This site on a nucleotidyl transferase of the AbiEii/AbiGii toxin family poses a mixed chemical problem. Aspartates and glutamates, which are costly to strip of water, share the surface with leucines, a proline and stretches of loop backbone. Here a 68-residue helical minibinder has to accommodate them all. Every structure and binding change below is computed, with nothing measured experimentally.

Target sequence: MLVDMAVKMGGRTHMRPVIEKELLHYDILFALDKAGLLEALTFQGGTCLRLCYGAPRFSEDLDFVGGRNFSTLRLKEMKSCLENYIGRRYGLTVDVKEPHELTHEPEYRDLKVDKWRITVTTAPDERYMPRQRIKIKVANIPAYSREPRDLKTNYDFLPDGYSDTLVLAETLDEIMADH

Starting binder: NREKHIKRFKELAKRFEKFAKRLAKRYKKLKKDNASPESFEGFARRMRKFFSKFGSAFENTIELILKS

Computed backbone of the complex, before any changes:
Amino acid sequence: MLVDMAVKMGGRTHMRPVIEKELLHYDILFALDKAGLLEALTFQGGTCLRLCYGAPRFSEDLDFVGGRNFSTLRLKEMKSCLENYIGRRYGLTVDVKEPHELTHEPEYRDLKVDKWRITVTTAPDERYMPRQRIKIKVANIPAYSREPRDLKTNYDFLPDGYSDTLVLAETLDEIMADH
Amino acid sequence: NREKHIKRFKELAKRFEKFAKRLAKRYKKLKKDNASPESFEGFARRMRKFFSKFGSAFENTIELILKS
């Protein structure tokens, strides 16, 4: 189903994995919002620019701000939430690594940013068993703006309930200043 | 300054109106379909989320206007 939707939009081109990743961004944001796991987070970064502000450039990671006193314990259910939702939606293998499982990897070591890695085996029947990887990053700094925003609909076949996803996002000015 | 905060309040109110219309449409559908108590409970949770997030944003914006 995930591969079929990506092929419908971009064919079997280099755009297939890019579209798959964006479809997974919607799935992740919906699942986390429905589970109440976004309550303490402020959405920012390139995917926020794309999904909340309509920027044309595709983005890879999901970037959040959690506050100076953010604790990964606030998101202890993120792993099961995403594995269950995405796995059941597509019938695919989904593995979520939590920050403490990633400390041995240099890319994931940062004292002020907690990182999760979502890996989805997107086409298990294909020879190479291609995978999608998405990072969720939570920076342990304050957000100075938090505005409720829905997500721009880039695909007309998204589940009907996804339009109810409501994130707290930084203003455009703050996102641009953070870069 | 006060004008900047009033502009942000107006933009927030536009988003509130857009999302509120969407919720009203979903409520009408639940009624038309004679939906289950479980479906109305799910809708109530969605409403609570909506008012909580917009309520906090409106309160913050109003405070900035009153302080400026």

In the starting model, binder helix 1 runs along target residues E147 to D150 and reaches the D160 to L166 loop. Helix 2 meets target D33, P148, D164, L166 and L168. This design is the current lead until a candidate beats it.

## Candidate 1: F19K

The modeled complex suggests that F19K greatly loosens binding. In helix 1, F19 rests against target D150, D164 and L166. Lysine trades that packing for a salt bridge to D150, while binder K18 loses its own bridge to D150 and binder R26 loses one to target D160. Even among acids, a broad nonpolar face seems worth more here than another charge. The substitution is dropped.

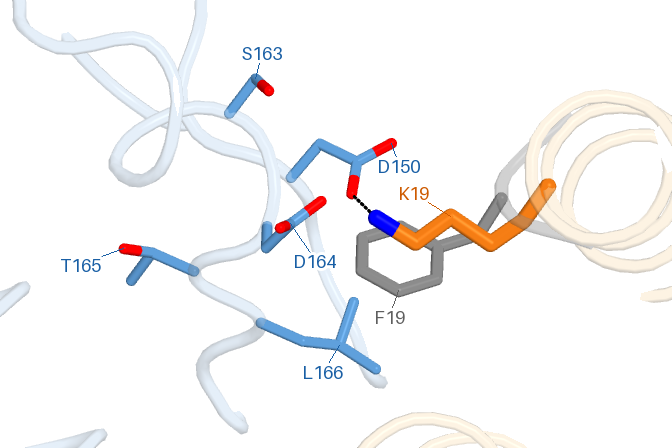
F19K near target D150, D164 and L166, with the old side chain in gray, the new one in orange and target residues in blue. Only one of the repeated predictions is pictured each time, with dashes for its possible hydrogen bonds; the text goes by what most predictions agree on, which may be fewer bonds.

## Candidate 2: G42R

Following G42R, the binder is predicted to hold the target less tightly. Neither glycine nor arginine makes a lasting target contact from this helix 2 position, and binder F19 loses its packing against target D164. The contacts offer little explanation beyond that. The current lead stays.

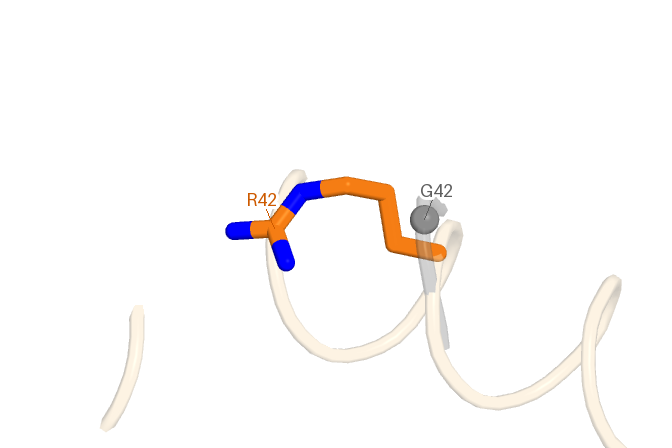
G42R, with no target residue close enough to be drawn.

## Candidate 3: R15Y/F19R/R22H

The expected consequence of R15Y/F19R/R22H is much weaker binding. All three positions lie in helix 1. Binder R15 formed a salt bridge with target E147 and a hydrogen bond to the P148 backbone, binder R22 did the same with target D150 and S163, and F19 supplied packing between them. The variant cannot be placed reliably on the target, so its new contacts are unknown and no single substitution can be blamed. None is kept.

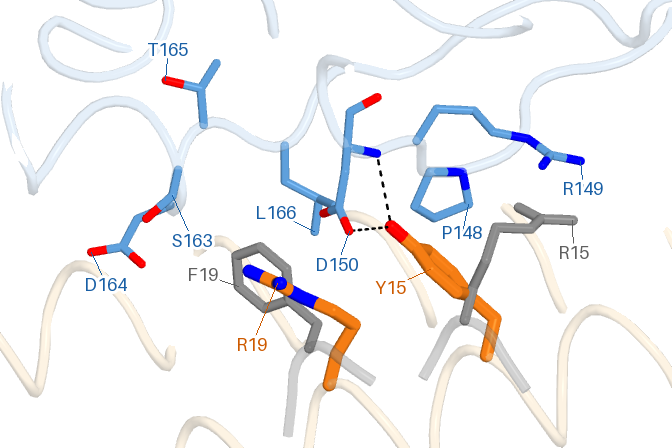
R15Y and F19R near target P148, R149, D150 and S163 to L166.

## Candidate 4: L12W/F19R/F50L

If the binder acquires L12W/F19R/F50L, the complex is expected to be far less stable. In helix 1, L12 lay against target P148 and F19 covered target D150, D164 and L166, while F50 in helix 2 only grazed L166. The new binding geometry is too uncertain to interpret. Every replacement of F19 so far has accompanied a large loss, which points toward that ring, though the other substitutions may contribute. The starting design remains the current lead.

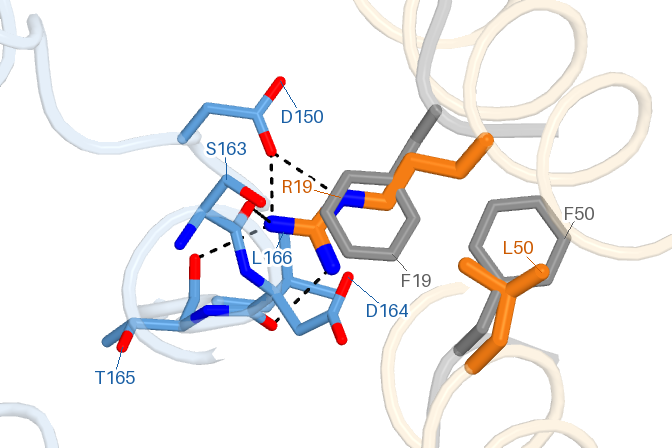
F19R and F50L near target D150 and S163 to L166.

## Candidate 5: G42R/S56I/N60F

The G42R/S56I/N60F variant is predicted to bind more strongly than the current lead. None of these helix 2 positions had a persistent target contact before. Now R42 forms salt bridges with target D160 and D164 and hydrogen bonds to the D160 backbone. Binder I56 sits against target E39 and L168, and binder F60 lies across target A143 to R146.

The binder also shifts. Its R8 leaves target E147 for the Y144 backbone, its L12 comes off target P148, and its K18 loses target D150. Since G42R alone was unfavorable, the new nonpolar contacts may settle the helix where the arginine can reach the acids. All three substitutions carry forward in the new lead.

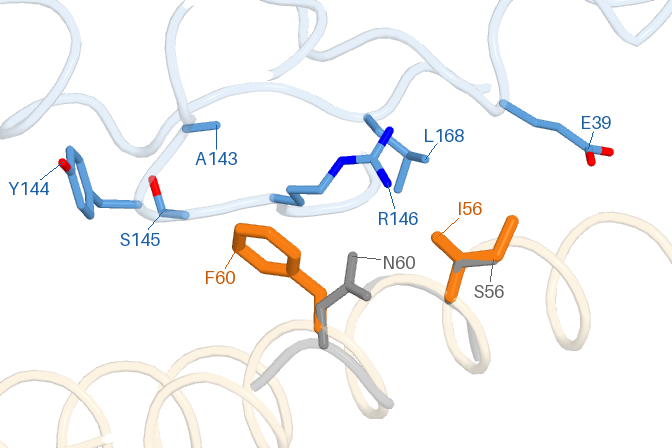
N60F and S56I near target E39, A143 to R146 and L168, with the old binder laid onto the new pose.

## Candidate 6: K53L

With K53L, the binder is expected to associate less readily. K53 in helix 2 does several jobs: it pairs with target D33, hydrogen bonds to the L166 backbone, and lays its carbon chain against P148, L166 and L168. Leucine touches target E39, L166 and L168 but cannot make the polar contacts. A new salt bridge from binder K49 to target E39 apparently does not compensate, and K53 stays.

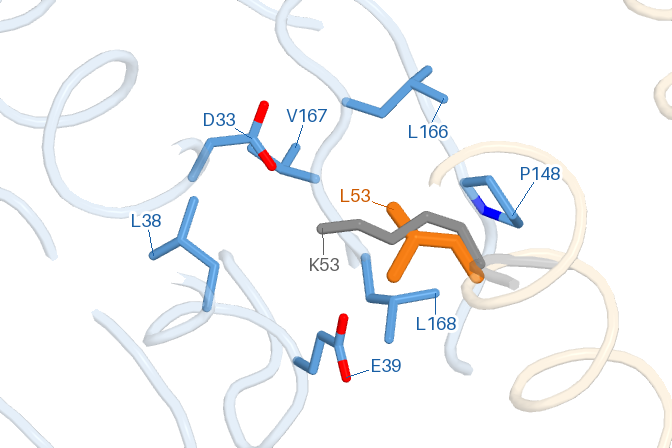
K53L among target D33, E39, P148, L166 and L168.

## Candidate 7: K49R

Modeling suggests that K49R loosens binding. K49, in helix 2, forms a salt bridge with target D33, hydrogen bonds to the D164 backbone and touches L166. Arginine merely leans on target D33 and K34. The charge is unchanged, so the likely problem is how the bulkier guanidinium group fits. The current lead keeps its lysine.

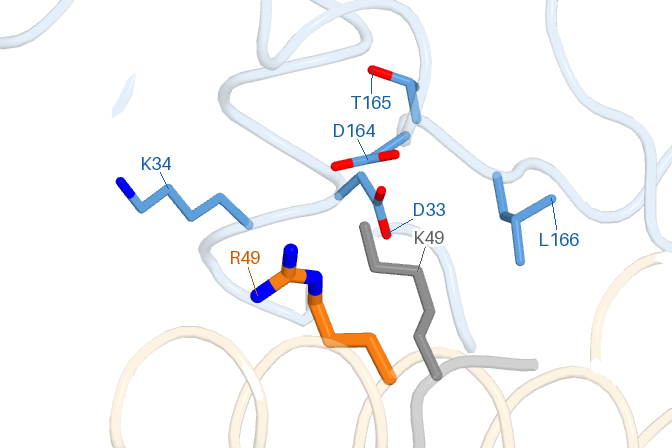
K49R near target D33, K34 and D164 to L166.

## Candidate 8: R46K/K49R/K53L

After R46K/K49R/K53L, predicted binding is much less tight. In helix 2, position 46 swaps its salt bridge from target D164 to D150 and gains a hydrogen bond to the S163 backbone. Binder R49 does bridge to target D33 this time, but binder L53 offers only packing. K49R and K53L were each unfavorable alone, so their costs may accumulate, although this candidate cannot separate them from R46K. The set is discarded.

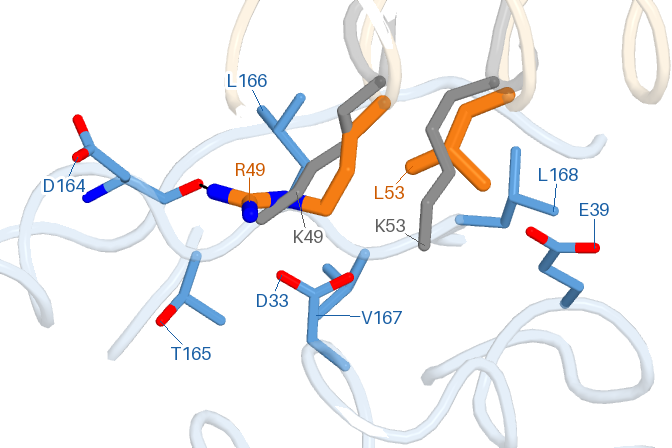
K53L and K49R near target D33, E39 and D164 to L168.

## Candidate 9: K53Q

The computed consequence of K53Q is greatly weakened binding. Glutamine retains the packing against target P148, L166 and L168 and the backbone hydrogen bond, but loses the salt bridge to target D33. Leucine lost that bridge too, which suggests that the positive charge matters. Here binder R42 also lets go of target D164 and the D160 backbone, possibly explaining the larger penalty. K53 is retained.

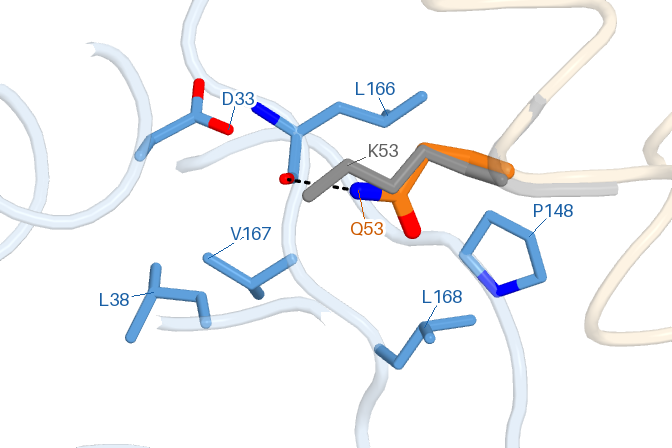
K53Q among target D33, L38, P148, L166 and L168.

## Candidate 10: R8N

Given R8N, the modeled complex is more stable. Near the start of helix 1, R8 hydrogen bonded to the backbone of target Y144 and touched S145. Asparagine keeps the hydrogen bond with a much shorter side chain, and neighboring binder K7 gains a salt bridge to target D173. The benefit may come from that bridge, or from having less flexible side chain to immobilize. R8N joins the current lead.

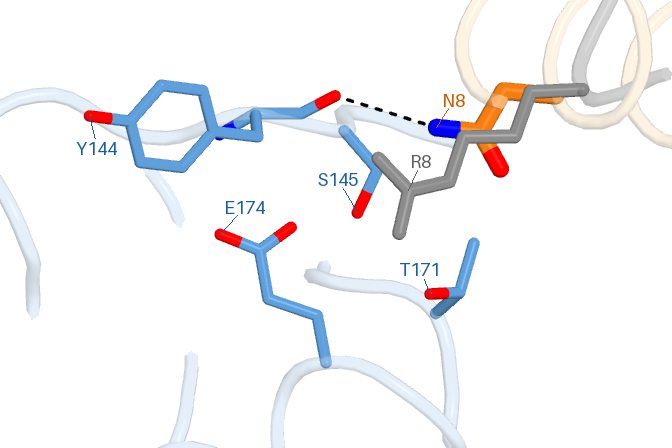
R8N near target Y144, S145, T171 and E174.

## Candidate 11: R46K

The R46K variant is predicted to bind about as strongly as the current lead. Lysine preserves the arginine's salt bridge with target D164 and also rests against that residue. Either cation appears to serve here, unlike at binder position 49. With no clear gain, R46 stays.

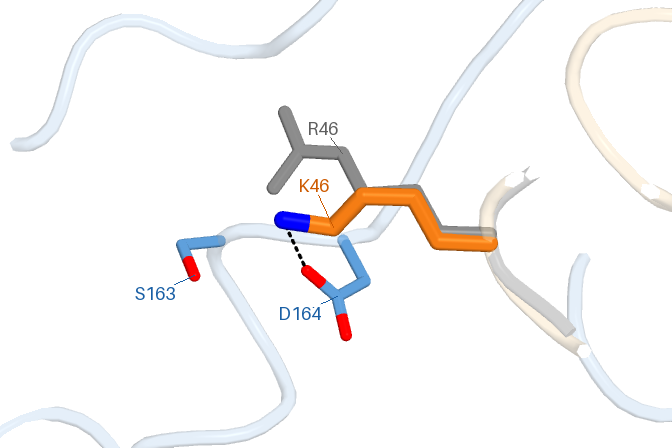
R46K beside target S163 and D164.

## Candidate 12: K7Y/R15G/R46K

Carrying K7Y/R15G/R46K, the binder is expected to associate far less readily. Y7 loses the lysine's bridge to target D173 and finds no stable partner. G15 only skims the target strand, where arginine lay against E147 and R149 and bonded to the P148 backbone. The binder shifts, with its K46 reaching target D150 and the S163 to T165 backbone while its R42 loses its salt bridges.

Because R46K alone was neutral, the helix 1 substitutions are the likelier causes. Glycine may also destabilize the helix. Nothing carries forward.

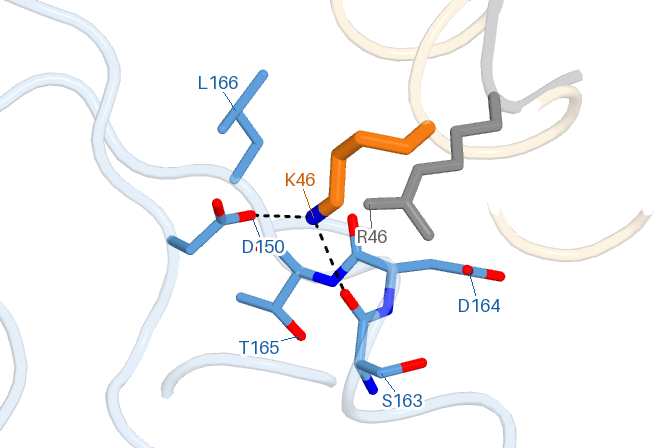
R46K near target D150 and S163 to L166.

## Candidate 13: R46T/F54L/I56Q

The model indicates that R46T/F54L/I56Q loosens binding. Along helix 2, T46 reduces the salt bridge with target D164 to a hydrogen bond. Binder L54 still touches target P148, and binder Q56 keeps target L168 but loses E39. Binder K53 also gives up target P148 and its hydrogen bond to the L166 backbone, while binder F50 gains packing against both residues. Any of the losses could matter, and the current lead stands.

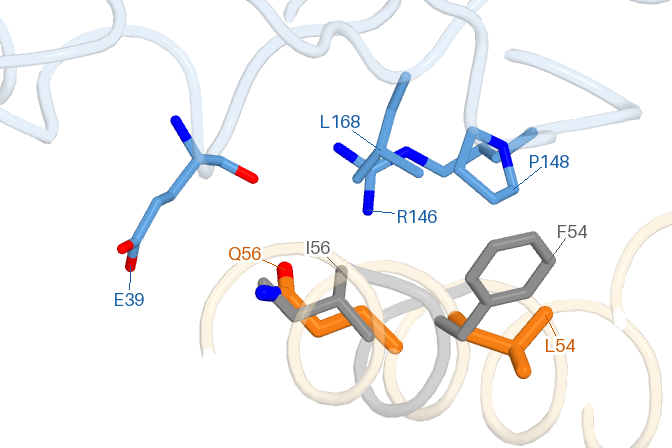
I56Q and F54L near target E39, R146, P148 and L168.

## Candidate 14: E17K

Following E17K, the binder is predicted to hold on about as tightly as before. Neither side chain engages the target consistently from this helix 1 position. Extra positive charge without a partner seems to achieve little, even against an acidic site, so E17 remains.

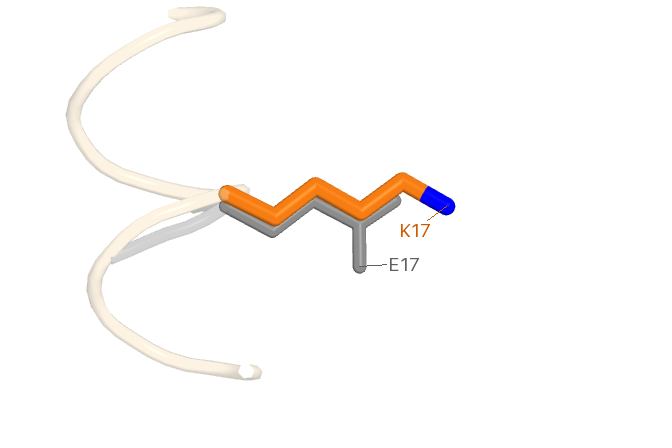
E17K, with no target residue near enough to be drawn.

## Candidate 15: F60Q

The predicted consequence of F60Q is much weaker binding. The ring spanned target A143, Y144, S145 and R146. Glutamine hydrogen bonds to the A143 backbone and to R146, but its packing shrinks to R146 alone. Binder E11 also ends up near the like-charged target E147. Hydrogen bonds that compete with water are probably a poor exchange for broad aromatic coverage. This single substitution supports F60 as an important part of candidate 5, and it stays.

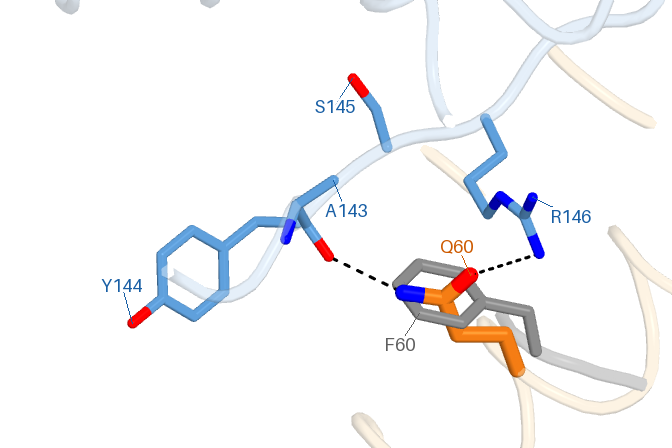
F60Q against target A143, Y144, S145 and R146.

## What this target wants

The best design overall is candidate 10, which carries R8N/G42R/S56I/N60F and is predicted to bind far better than the start, with a confidently modeled interface.

Final binder: NREKHIKNFKELAKRFEKFAKRLAKRYKKLKKDNASPESFERFARRMRKFFSKFGIAFEFTIELILKS

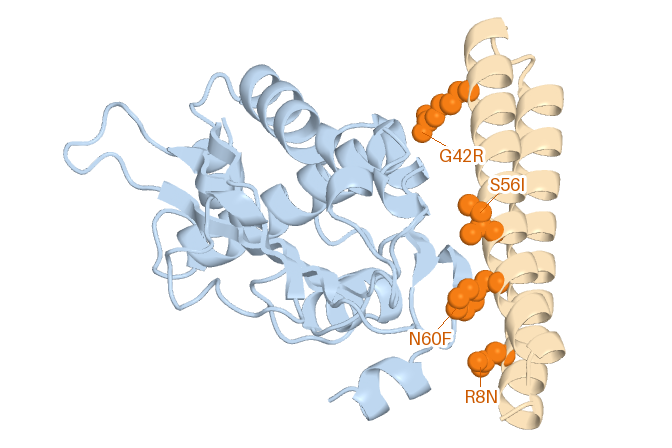
The whole final complex, with the target in pale blue, the binder in pale orange and the R8N/G42R/S56I/N60F side chains as orange spheres.

The predictions favor cations placed against specific acids. Binder positions 49 and 53 prefer lysine facing target D33, while position 46 accepts lysine or arginine facing target D164. Binder R42 reaches target D160 and D164 when introduced with I56 and F60, but not by itself. In helix 1, the favored design pairs K7 with target D173 and R22 with target D150, lays R15 along the target strand, and offers a short asparagine at 8 to the backbone of target Y144.

The predictions also favor nonpolar coverage, especially phenylalanine at binder position 19 over target D150 and L166, and at 60 over target A143 to R146. Binder F54 and I56 cover target P148 and L168, though their individual contributions were not isolated. Avoid exchanging the rings at 19 and 60 for polar side chains, neutralizing position 53, or assuming that arginine can always replace lysine, and expect little from a charge that has no partner.